The target is the bacterial phosphocarrier protein HPr.

Target sequence: MLSQEITIVNRLGLHARAAAQLVRMANEYPCDINLDKDGQISNAKSVMEVLMLGATSGTSLKISANGEKEDEALKAIIELFEARFNELE

Starting nanobody, numbered sequentially along its chain: EVQVVESGGGLVQPGGSLRLSCAASGFSSSDIVLAMAWYRQAPGNQHERVAIIQIFGNTDYRDSVKGRFTISRDNAKNTGYLQMNSLKSEDTAVYYCATEALDLLGGYDVYDYWGQGTQVTVSS

Modelled complex:
Amino acid sequence: MLSQEITIVNRLGLHARAAAQLVRMANEYPCDINLDKDGQISNAKSVMEVLMLGATSGTSLKISANGEKEDEALKAIIELFEARFNELE
Amino acid sequence: EVQVVESGGGLVQPGGSLRLSCAASGFSSSDIVLAMAWYRQAPGNQHERVAIIQIFGNTDYRDSVKGRFTISRDNAKNTGYLQMNSLKSEDTAVYYCATEALDLLGGYDVYDYWGQGTQVTVSS
Repeated sequence: MLSQEITIVNRLGLHARAAAQLVRMANEYPCDINLDKDGQISNAKSVMEVLMLGATSGTSLKISANGEKEDEALKAIIELFEARFNELE
Repeated sequence: EVQVVESGGGLVQPGGSLRLSCAASGFSSSDIVLAMAWYRQAPGNQHERVAIIQIFGNTDYRDSVKGRFTISRDNAKNTGYLQMNSLKSEDTAVYYCATEALDLLGGYDVYDYWGQGTQVTVSS
């Protein structure tokens, strides 16, 4: 299992479009992927669970990946967050 | 077939109020409307997002409308609203409702559906 903390940098945070991108990315990998916001754990493969976090810009999350291709999965997801979910702000 | 229909636009004096409505219909039972947003476009300008509301209630507003506009939605009816108070001449624009929807059976792509727009004119 690998984990890494990140801070959300896009203006709308884990809103509908960002959550959908995250979930699509996470579902390309066979490993378990979870988001931890201050002890609230969400399955990164479920749009509704990701949206329920209510994670806004400036929020810190711990991302974990456990299983086959966990290295690739974590790297791809971190890169998506760092790219602001491809949003201009 | 998905349809998005705005209503409630009109002519109003500065300082007045209008309430815009957005009725979204034609979604299948596996569709979820994740977000509803209001955009506006004045002549000569690019369109700009005014407000957005997520399925669980989180909102974001353009700085120029904060405190004057309130977005809301009724998830059971797939209907959204924009209450516009303290209107100014710079709020004059065509206002468009946009929905961001996901088909749970068809992958994870978010689809945008737009209305035809409703004119809001603020003029003394």

All structures and changes in binding described here come from computation, and none has been measured.

Round 1 applies p.Asn58Ser + p.Asp60Glu to the binder's CDR2, and the predicted effect is strongly negative. In the starting design, Asp60 forms a salt bridge with target Arg11 and rests against target Leu12, while Asn58 only grazes target Gly54. The variant cannot be placed reliably on HPr. Glutamate keeps the charge, so its extra length may be the problem, but the two mutations cannot be judged separately.

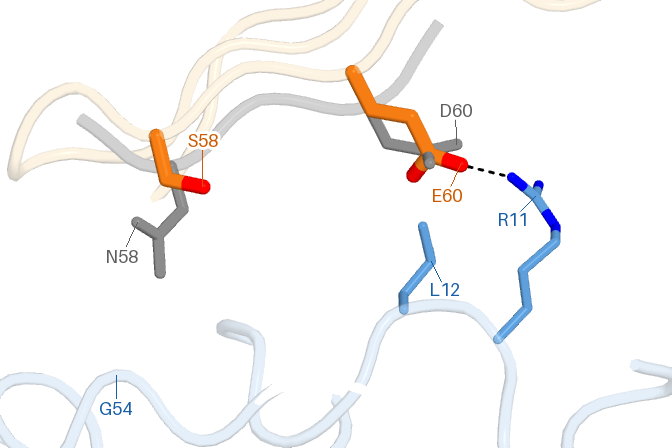
The mutations p.Asn58Ser + p.Asp60Glu, with old side chains in gray, new ones in orange, and target Arg11, Leu12 and Gly54 in blue. Only one of the repeated predictions is pictured each time, with dashes for its possible hydrogen bonds; the discussion ignores those that don't recur across predictions.

In round 2, p.Phe56Ile in CDR2 is predicted to be damaging. The binder's phenylalanine covers a hydrophobic patch on a target helix, made of Met48, Leu51 and Met52, whereas isoleucine reaches only Leu51. Elsewhere, binder Tyr108 loses its hydrogen bond to target Asn27. A smaller, branched side chain probably cannot span this patch as a flat ring does.

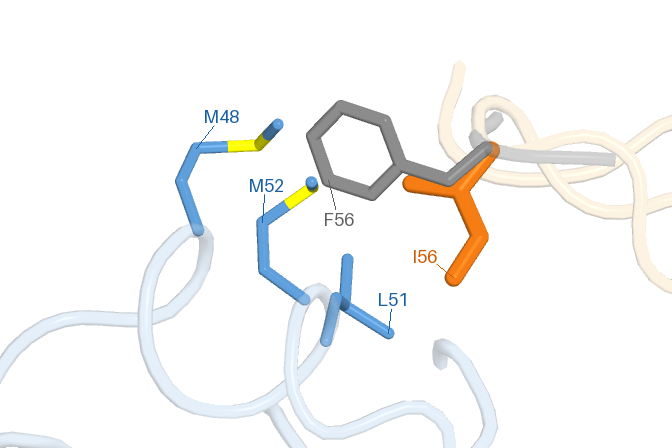
The mutation p.Phe56Ile beside target Met48, Leu51 and Met52.

Round 3 changes all three CDRs with p.Ile32Ala + p.Asp60Arg + p.Tyr61Arg + p.Glu100Asp, and the modelled interaction gets much weaker. No dependable complex emerges. Beforehand, binder Asp60 and the backbone of Tyr61 both engage target Arg11, Glu100 pairs with target Arg17, and Ile32 skims target Met48. Placing two arginines near Arg11 plausibly causes repulsion, although the shorter side chains at 32 and 100 may contribute.

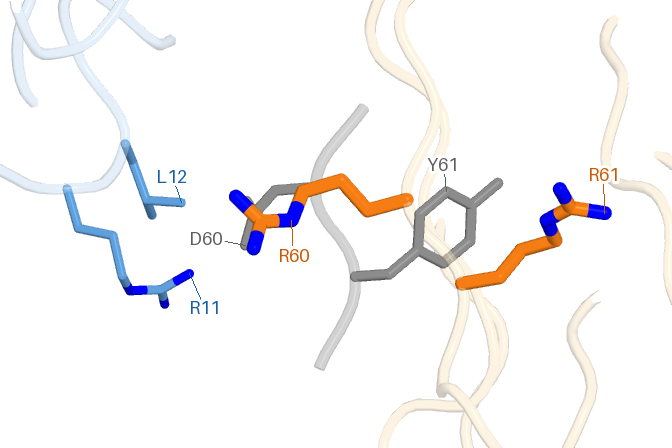
The mutations p.Asp60Arg + p.Tyr61Arg near target Arg11 and Leu12.

The round 4 combination, p.Gln54Tyr + p.Tyr61Gln + p.Val110Trp + p.Asp112Gln, is predicted to be highly deleterious. In the running best, Gln54 of CDR2 lies against target His15 and hydrogen-bonds to the backbone of target Ala16. In CDR3, Val110 packs against target Arg17 and Asp112 pairs with its charge. The variant has no convincing placement, perhaps because it adds two bulky rings and removes an acid, though no single mutation can be blamed.

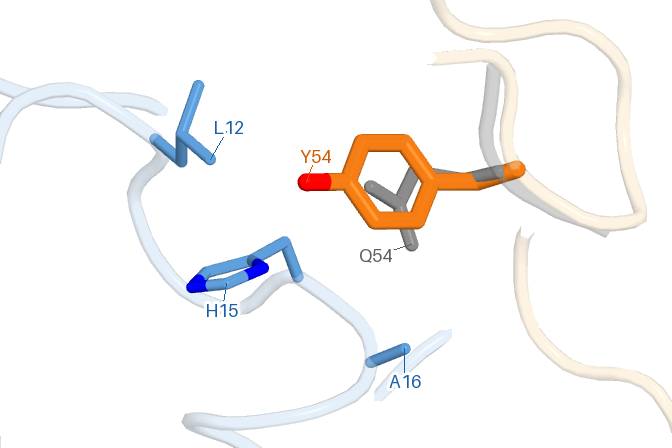
The mutation p.Gln54Tyr, overlaid on the earlier design's pose, with target Leu12, His15 and Ala16.

Round 5 makes p.Leu105Gly in CDR3, and the predicted effect is negative. Neither residue keeps a lasting contact with HPr, so direct contacts do not explain the result. Binder Tyr108 does lose its hydrogen bond to target Asn27, which may mean that the flexible glycine alters how the loop sits.

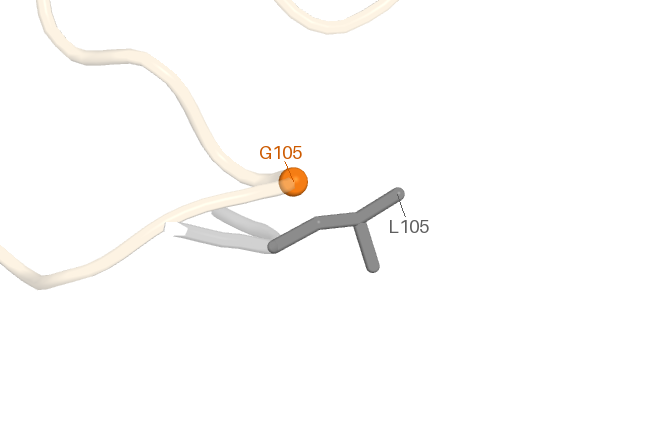
The mutation p.Leu105Gly, with no target residue near enough to be drawn.

With p.Gln54Met + p.Asn58Thr in round 6, the modelled interaction weakens sharply. Methionine still lies against target His15, but its nonpolar side chain cannot keep the hydrogen bond to the Ala16 backbone. The threonine merely brushes target Gly54 and Thr56. Farther away, binder Asp63 loses its salt bridge with target Arg11, and binder Tyr108 lets go of target Asn27. The missing bond at position 54 is a likely cause, though this pair does not isolate it.

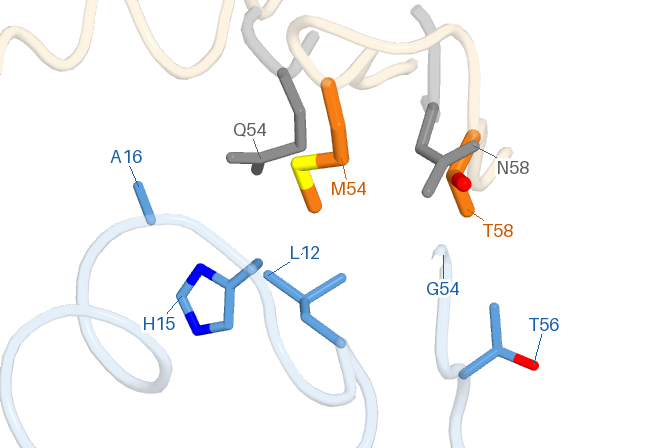
The mutations p.Gln54Met + p.Asn58Thr among target Leu12, His15, Ala16, Gly54 and Thr56.

Round 7 tests p.Gln54Thr alone, which is predicted to be severely damaging. Where glutamine engages target His15 and Ala16, the variant yields no trustworthy arrangement at all. Threonine can form hydrogen bonds, but it is short and branched, so it probably cannot reach the target's backbone. Polarity alone seems insufficient here.

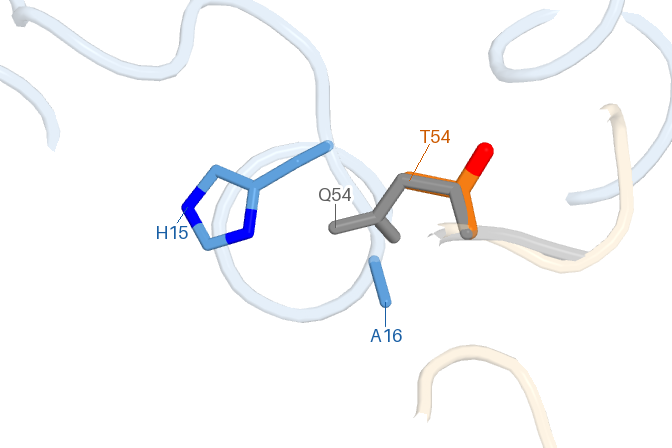
The mutation p.Gln54Thr next to target His15 and Ala16.

For p.Ile55Asn + p.Tyr108Asp in round 8, the predicted effect is strongly negative. Tyr108 of CDR3 lies along a target helix at Val23, Arg24 and Asn27, with a backbone hydrogen bond to Arg24 and another hydrogen bond to Asn27. Ile55 of CDR2 lightly touches target Met48 and Leu51. After the changes, the binder's position is uncertain. Losing the broad aromatic surface is a plausible reason, but the new polar residue at 55 could matter too.

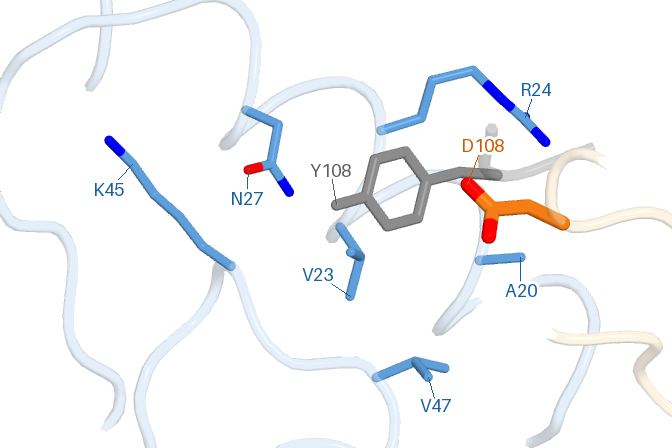
The mutation p.Tyr108Asp with target Ala20, Val23, Arg24, Asn27, Lys45 and Val47.

In round 9, p.Gln54Glu is predicted to be deleterious. Glutamate has nearly the shape of glutamine, and it keeps both the contact with target His15 and the hydrogen bond to Ala16, against which it now also packs. Binder Arg49 gains contact with target Leu12, but binder Glu100 loses its salt bridge with target Arg17. The preserved geometry may explain why the loss is milder than with threonine, while the added charge appears unwelcome.

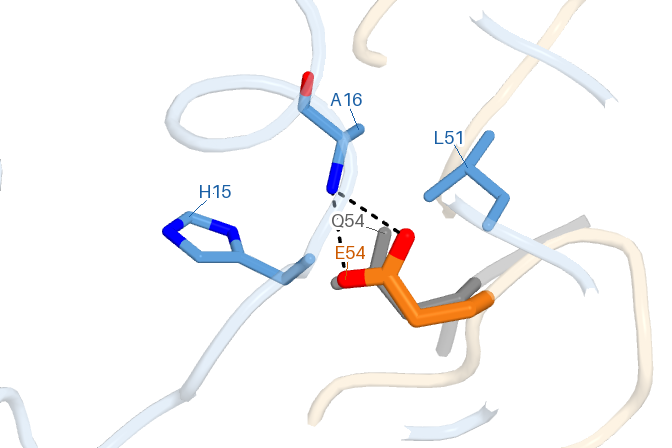
The mutation p.Gln54Glu near target His15, Ala16 and Leu51.

Round 10 introduces p.Phe56Leu, and the modelled interaction gets weaker. Like phenylalanine, leucine reaches target Met48, Leu51 and Met52. However, binder Tyr108 no longer packs against target Arg24 or Asn27, and its hydrogen bond to Asn27 disappears. Touching the same residues need not give the same fit, and the ring may help seat the whole binder.

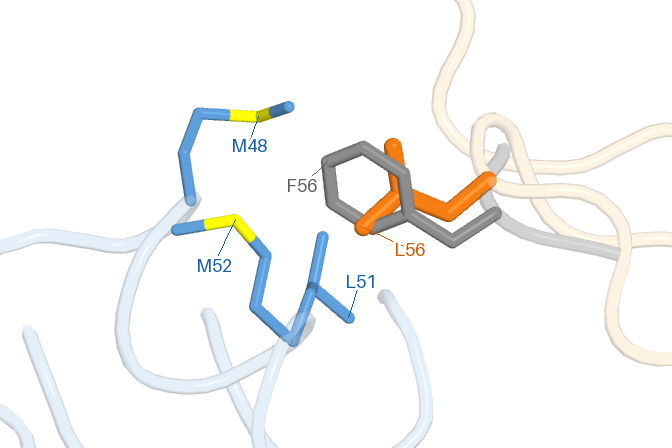
The mutation p.Phe56Leu facing target Met48, Leu51 and Met52.

The round 11 pair, p.Ala35Trp + p.Asp109Gln, is predicted to be very damaging. Ala35 of CDR1 sits just within reach of target Ala16, and Asp109 of CDR3 forms a salt bridge with target Arg24. The variant cannot be docked with confidence. Crowding by tryptophan, loss of the charge pair, or both could be responsible. The starting design remains the running best.

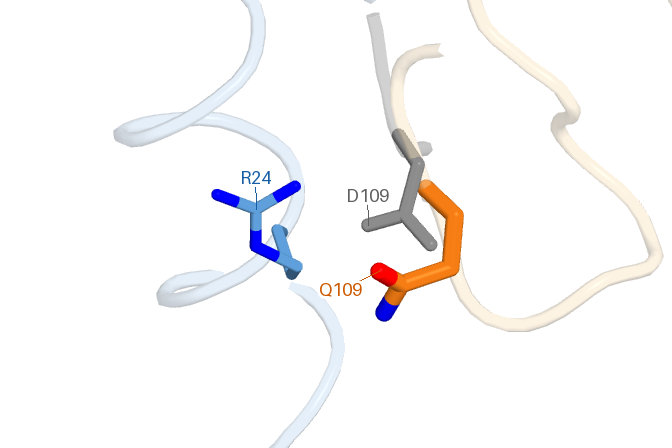
The mutation p.Asp109Gln beside target Arg24.

Round 12 brings p.Asn58Thr + p.Glu100Gln + p.Asp103Asn + p.Leu105Gly, and the modelled interaction gets stronger. Position 100 trades its salt bridge with target Arg17 for faint contact with Ala16 and Arg17. Thr58 grazes target Gly54 and Thr56, while positions 103 and 105 have no persistent partner before or after. The new packing appears elsewhere, as binder Ile32, Leu34 and Arg49 settle against target Met48, Leu51 and Leu12, respectively.

This suggests a subtle reseating of the binder, for which no one mutation can take credit. Notice that p.Leu105Gly is unfavorable alone, so its cost is either outweighed or altered here. All four mutations pass into the new running best.

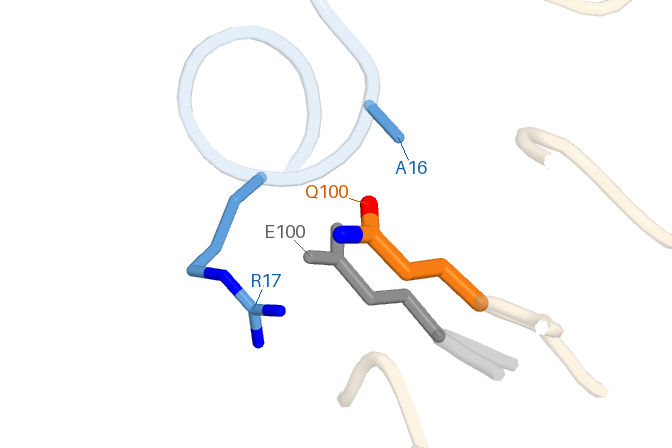
The mutation p.Glu100Gln with target Ala16 and Arg17.

In round 13, the predicted effect of p.Phe56Met is strongly negative. With the ring gone from target Met48, Leu51 and Met52, no reliable binding arrangement remains. Methionine is hydrophobic, but also narrow and flexible. Together with the isoleucine and leucine results, this suggests that the patch prefers a broad, rigid aromatic surface.

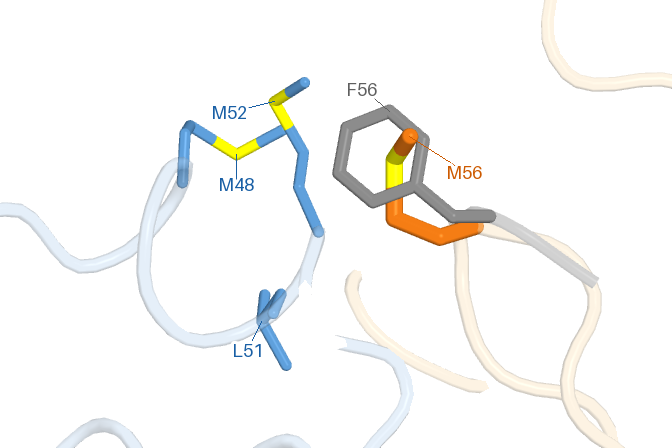
The mutation p.Phe56Met near target Met48, Leu51 and Met52.

Round 14 tries p.Asp60Trp, which is predicted to be deleterious. Tryptophan packs against target Arg11 and Leu12 but cannot replace the salt bridge to Arg11, and the backbone hydrogen bond from binder Tyr61 to that arginine also goes. Binder Leu34 gains contact with target Val47, and binder Arg49 is no longer close to the like charge of Arg11. Those gains apparently do not repay the lost polar bonds.

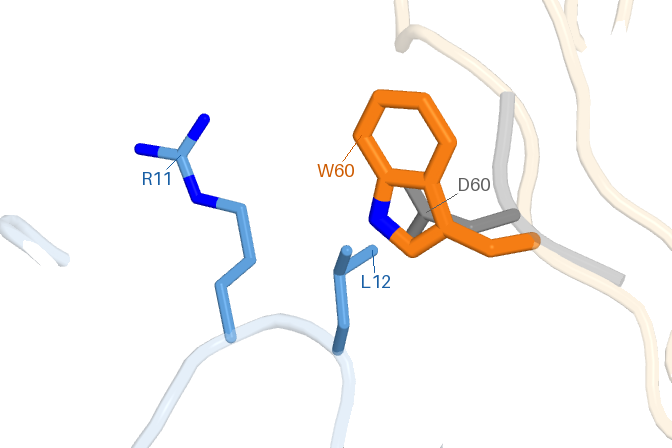
The mutation p.Asp60Trp next to target Arg11 and Leu12.

With p.Ile52Thr in round 15, the modelled interaction becomes far weaker. This CDR2 isoleucine makes only glancing contact with target Leu12, yet the variant has no credible position on HPr. So small a contact does not explain so large an effect. Isoleucine may instead support the shape of CDR2 in a way that the smaller, more polar threonine cannot.

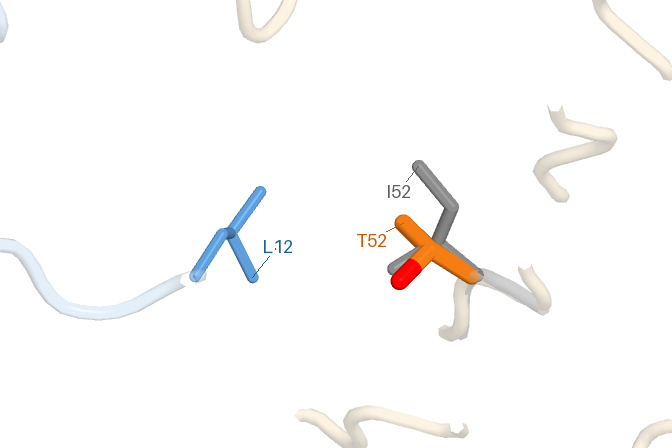
The mutation p.Ile52Thr, overlaid on the earlier design's pose, with target Leu12.

In round 16, p.Ile32Val in CDR1 is predicted to be advantageous. Valine keeps the contact that isoleucine makes with target Met48, and binder Ile52 now packs against target Leu12. Trimming one carbon preserves the branched hydrophobic character and may let the surfaces settle closer together. Val32 joins the running best.

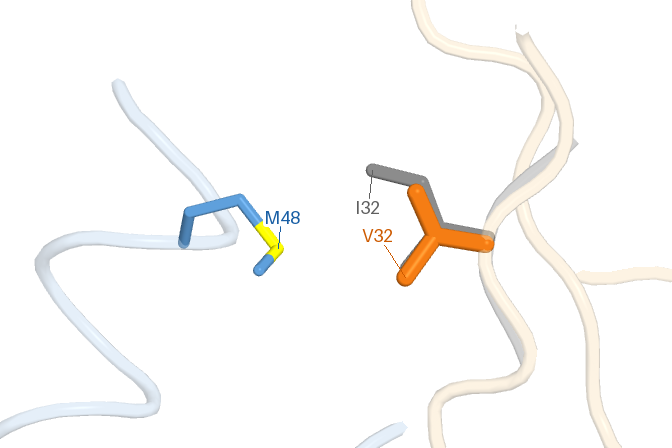
The mutation p.Ile32Val beside target Met48.

Round 17 makes p.Leu34Trp, also in CDR1, and the predicted effect is heavily negative. The binder's leucine touches both target Ala16 and Leu51, whereas the tryptophan variant gives no well-defined complex. The space between those helical residues probably accommodates a medium aliphatic side chain but not a large double ring.

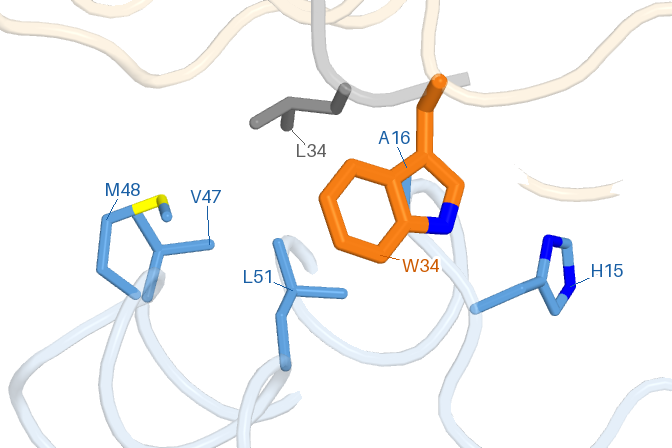
The mutation p.Leu34Trp among target His15, Ala16, Val47, Met48 and Leu51.

The CDR3 pair of round 18, p.Leu102Ile + p.Asp112Glu, is predicted to be beneficial. Position 102 goes from packing against target Val47 to just brushing it. Glu112 keeps the salt bridge with target Arg17, and binder Val110 regains the contact with Arg17 seen in the starting design. The longer acid may allow a better fit around this arginine, although the mutations are not tested apart. Both enter the running best.

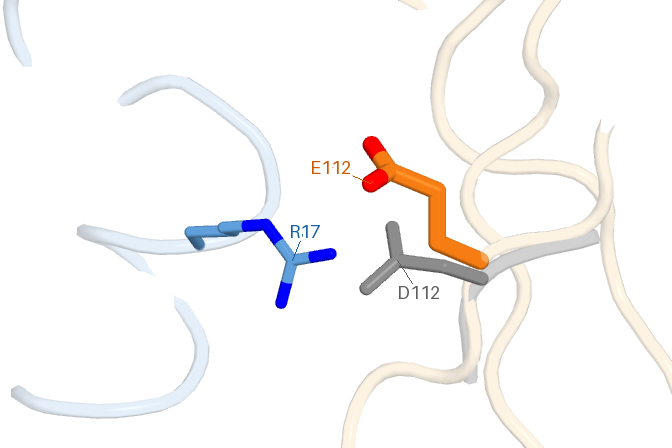
The mutation p.Asp112Glu with target Arg17.

Round 19 restores the original residue with p.Gln100Glu, which is predicted to be neutral. Glutamine only skims target Ala16 and Arg17, while glutamate packs against Arg17 and forms a salt bridge with it. The extra bond may add little because burying a charge is costly and the running best already pairs Arg17 with its Glu112. The running best keeps Gln100.

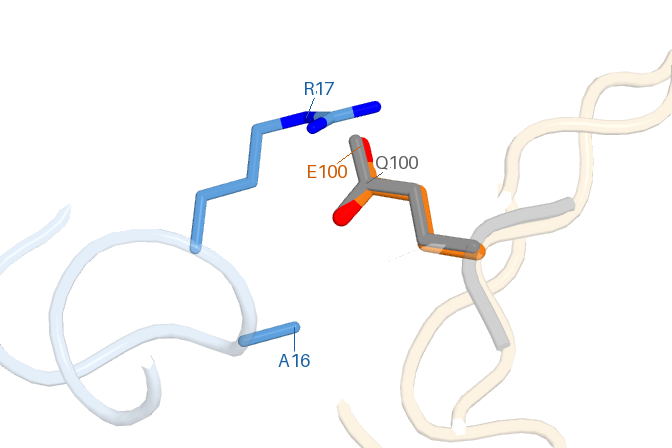
The mutation p.Gln100Glu near target Ala16 and Arg17.

The overall best is the design from round 18, carrying p.Ile32Val + p.Asn58Thr + p.Glu100Gln + p.Leu102Ile + p.Asp103Asn + p.Leu105Gly + p.Asp112Glu. Its modelled interaction is far stronger than that of the starting design, and its interface is predicted with confidence.

Final sequence: EVQVVESGGGLVQPGGSLRLSCAASGFSSSDVVLAMAWYRQAPGNQHERVAIIQIFGTTDYRDSVKGRFTISRDNAKNTGYLQMNSLKSEDTAVYYCATQAINLGGGYDVYEYWGQGTQVTVSS

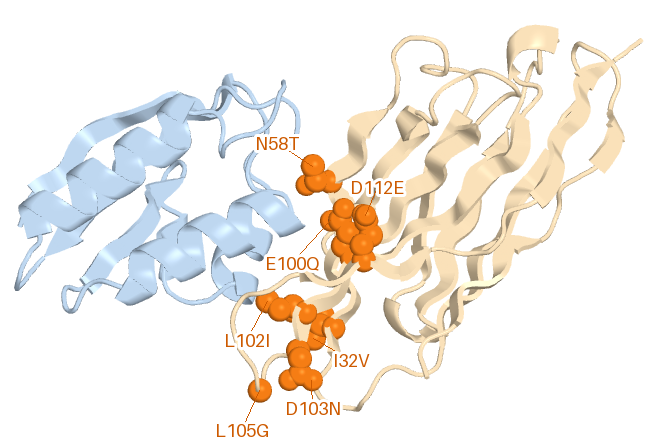
The whole final complex, with the target in pale blue, the binder in pale orange, and side chains that differ from the start as orange spheres.

Against HPr, the predictions favor a binder that covers the hydrophobic patch at target Met48, Leu51 and Met52 with closely fitting side chains. That means phenylalanine at binder position 56, supported by Val32, Leu34 and Ile55, while Ile52 meets target Leu12. They also favor a neutral glutamine at 54, long enough to bond to the backbone of target Ala16, and appear to favor tyrosine at 108, lying across target Val23, Arg24 and Asn27.

Around these contacts, the favored design meets the target's arginines with acids: binder Asp60 and framework Asp63 for Arg11, Asp109 for Arg24, and Glu112 for Arg17. A further acid at binder position 100 is optional, and the binder's framework Arg49 pairs with target Glu89. The predictions argue against aliphatic or flexible replacements at 56, a short or charged residue at 54, threonine at 52, a bulky ring at 34, and giving up the charge at 60 for more hydrophobic surface.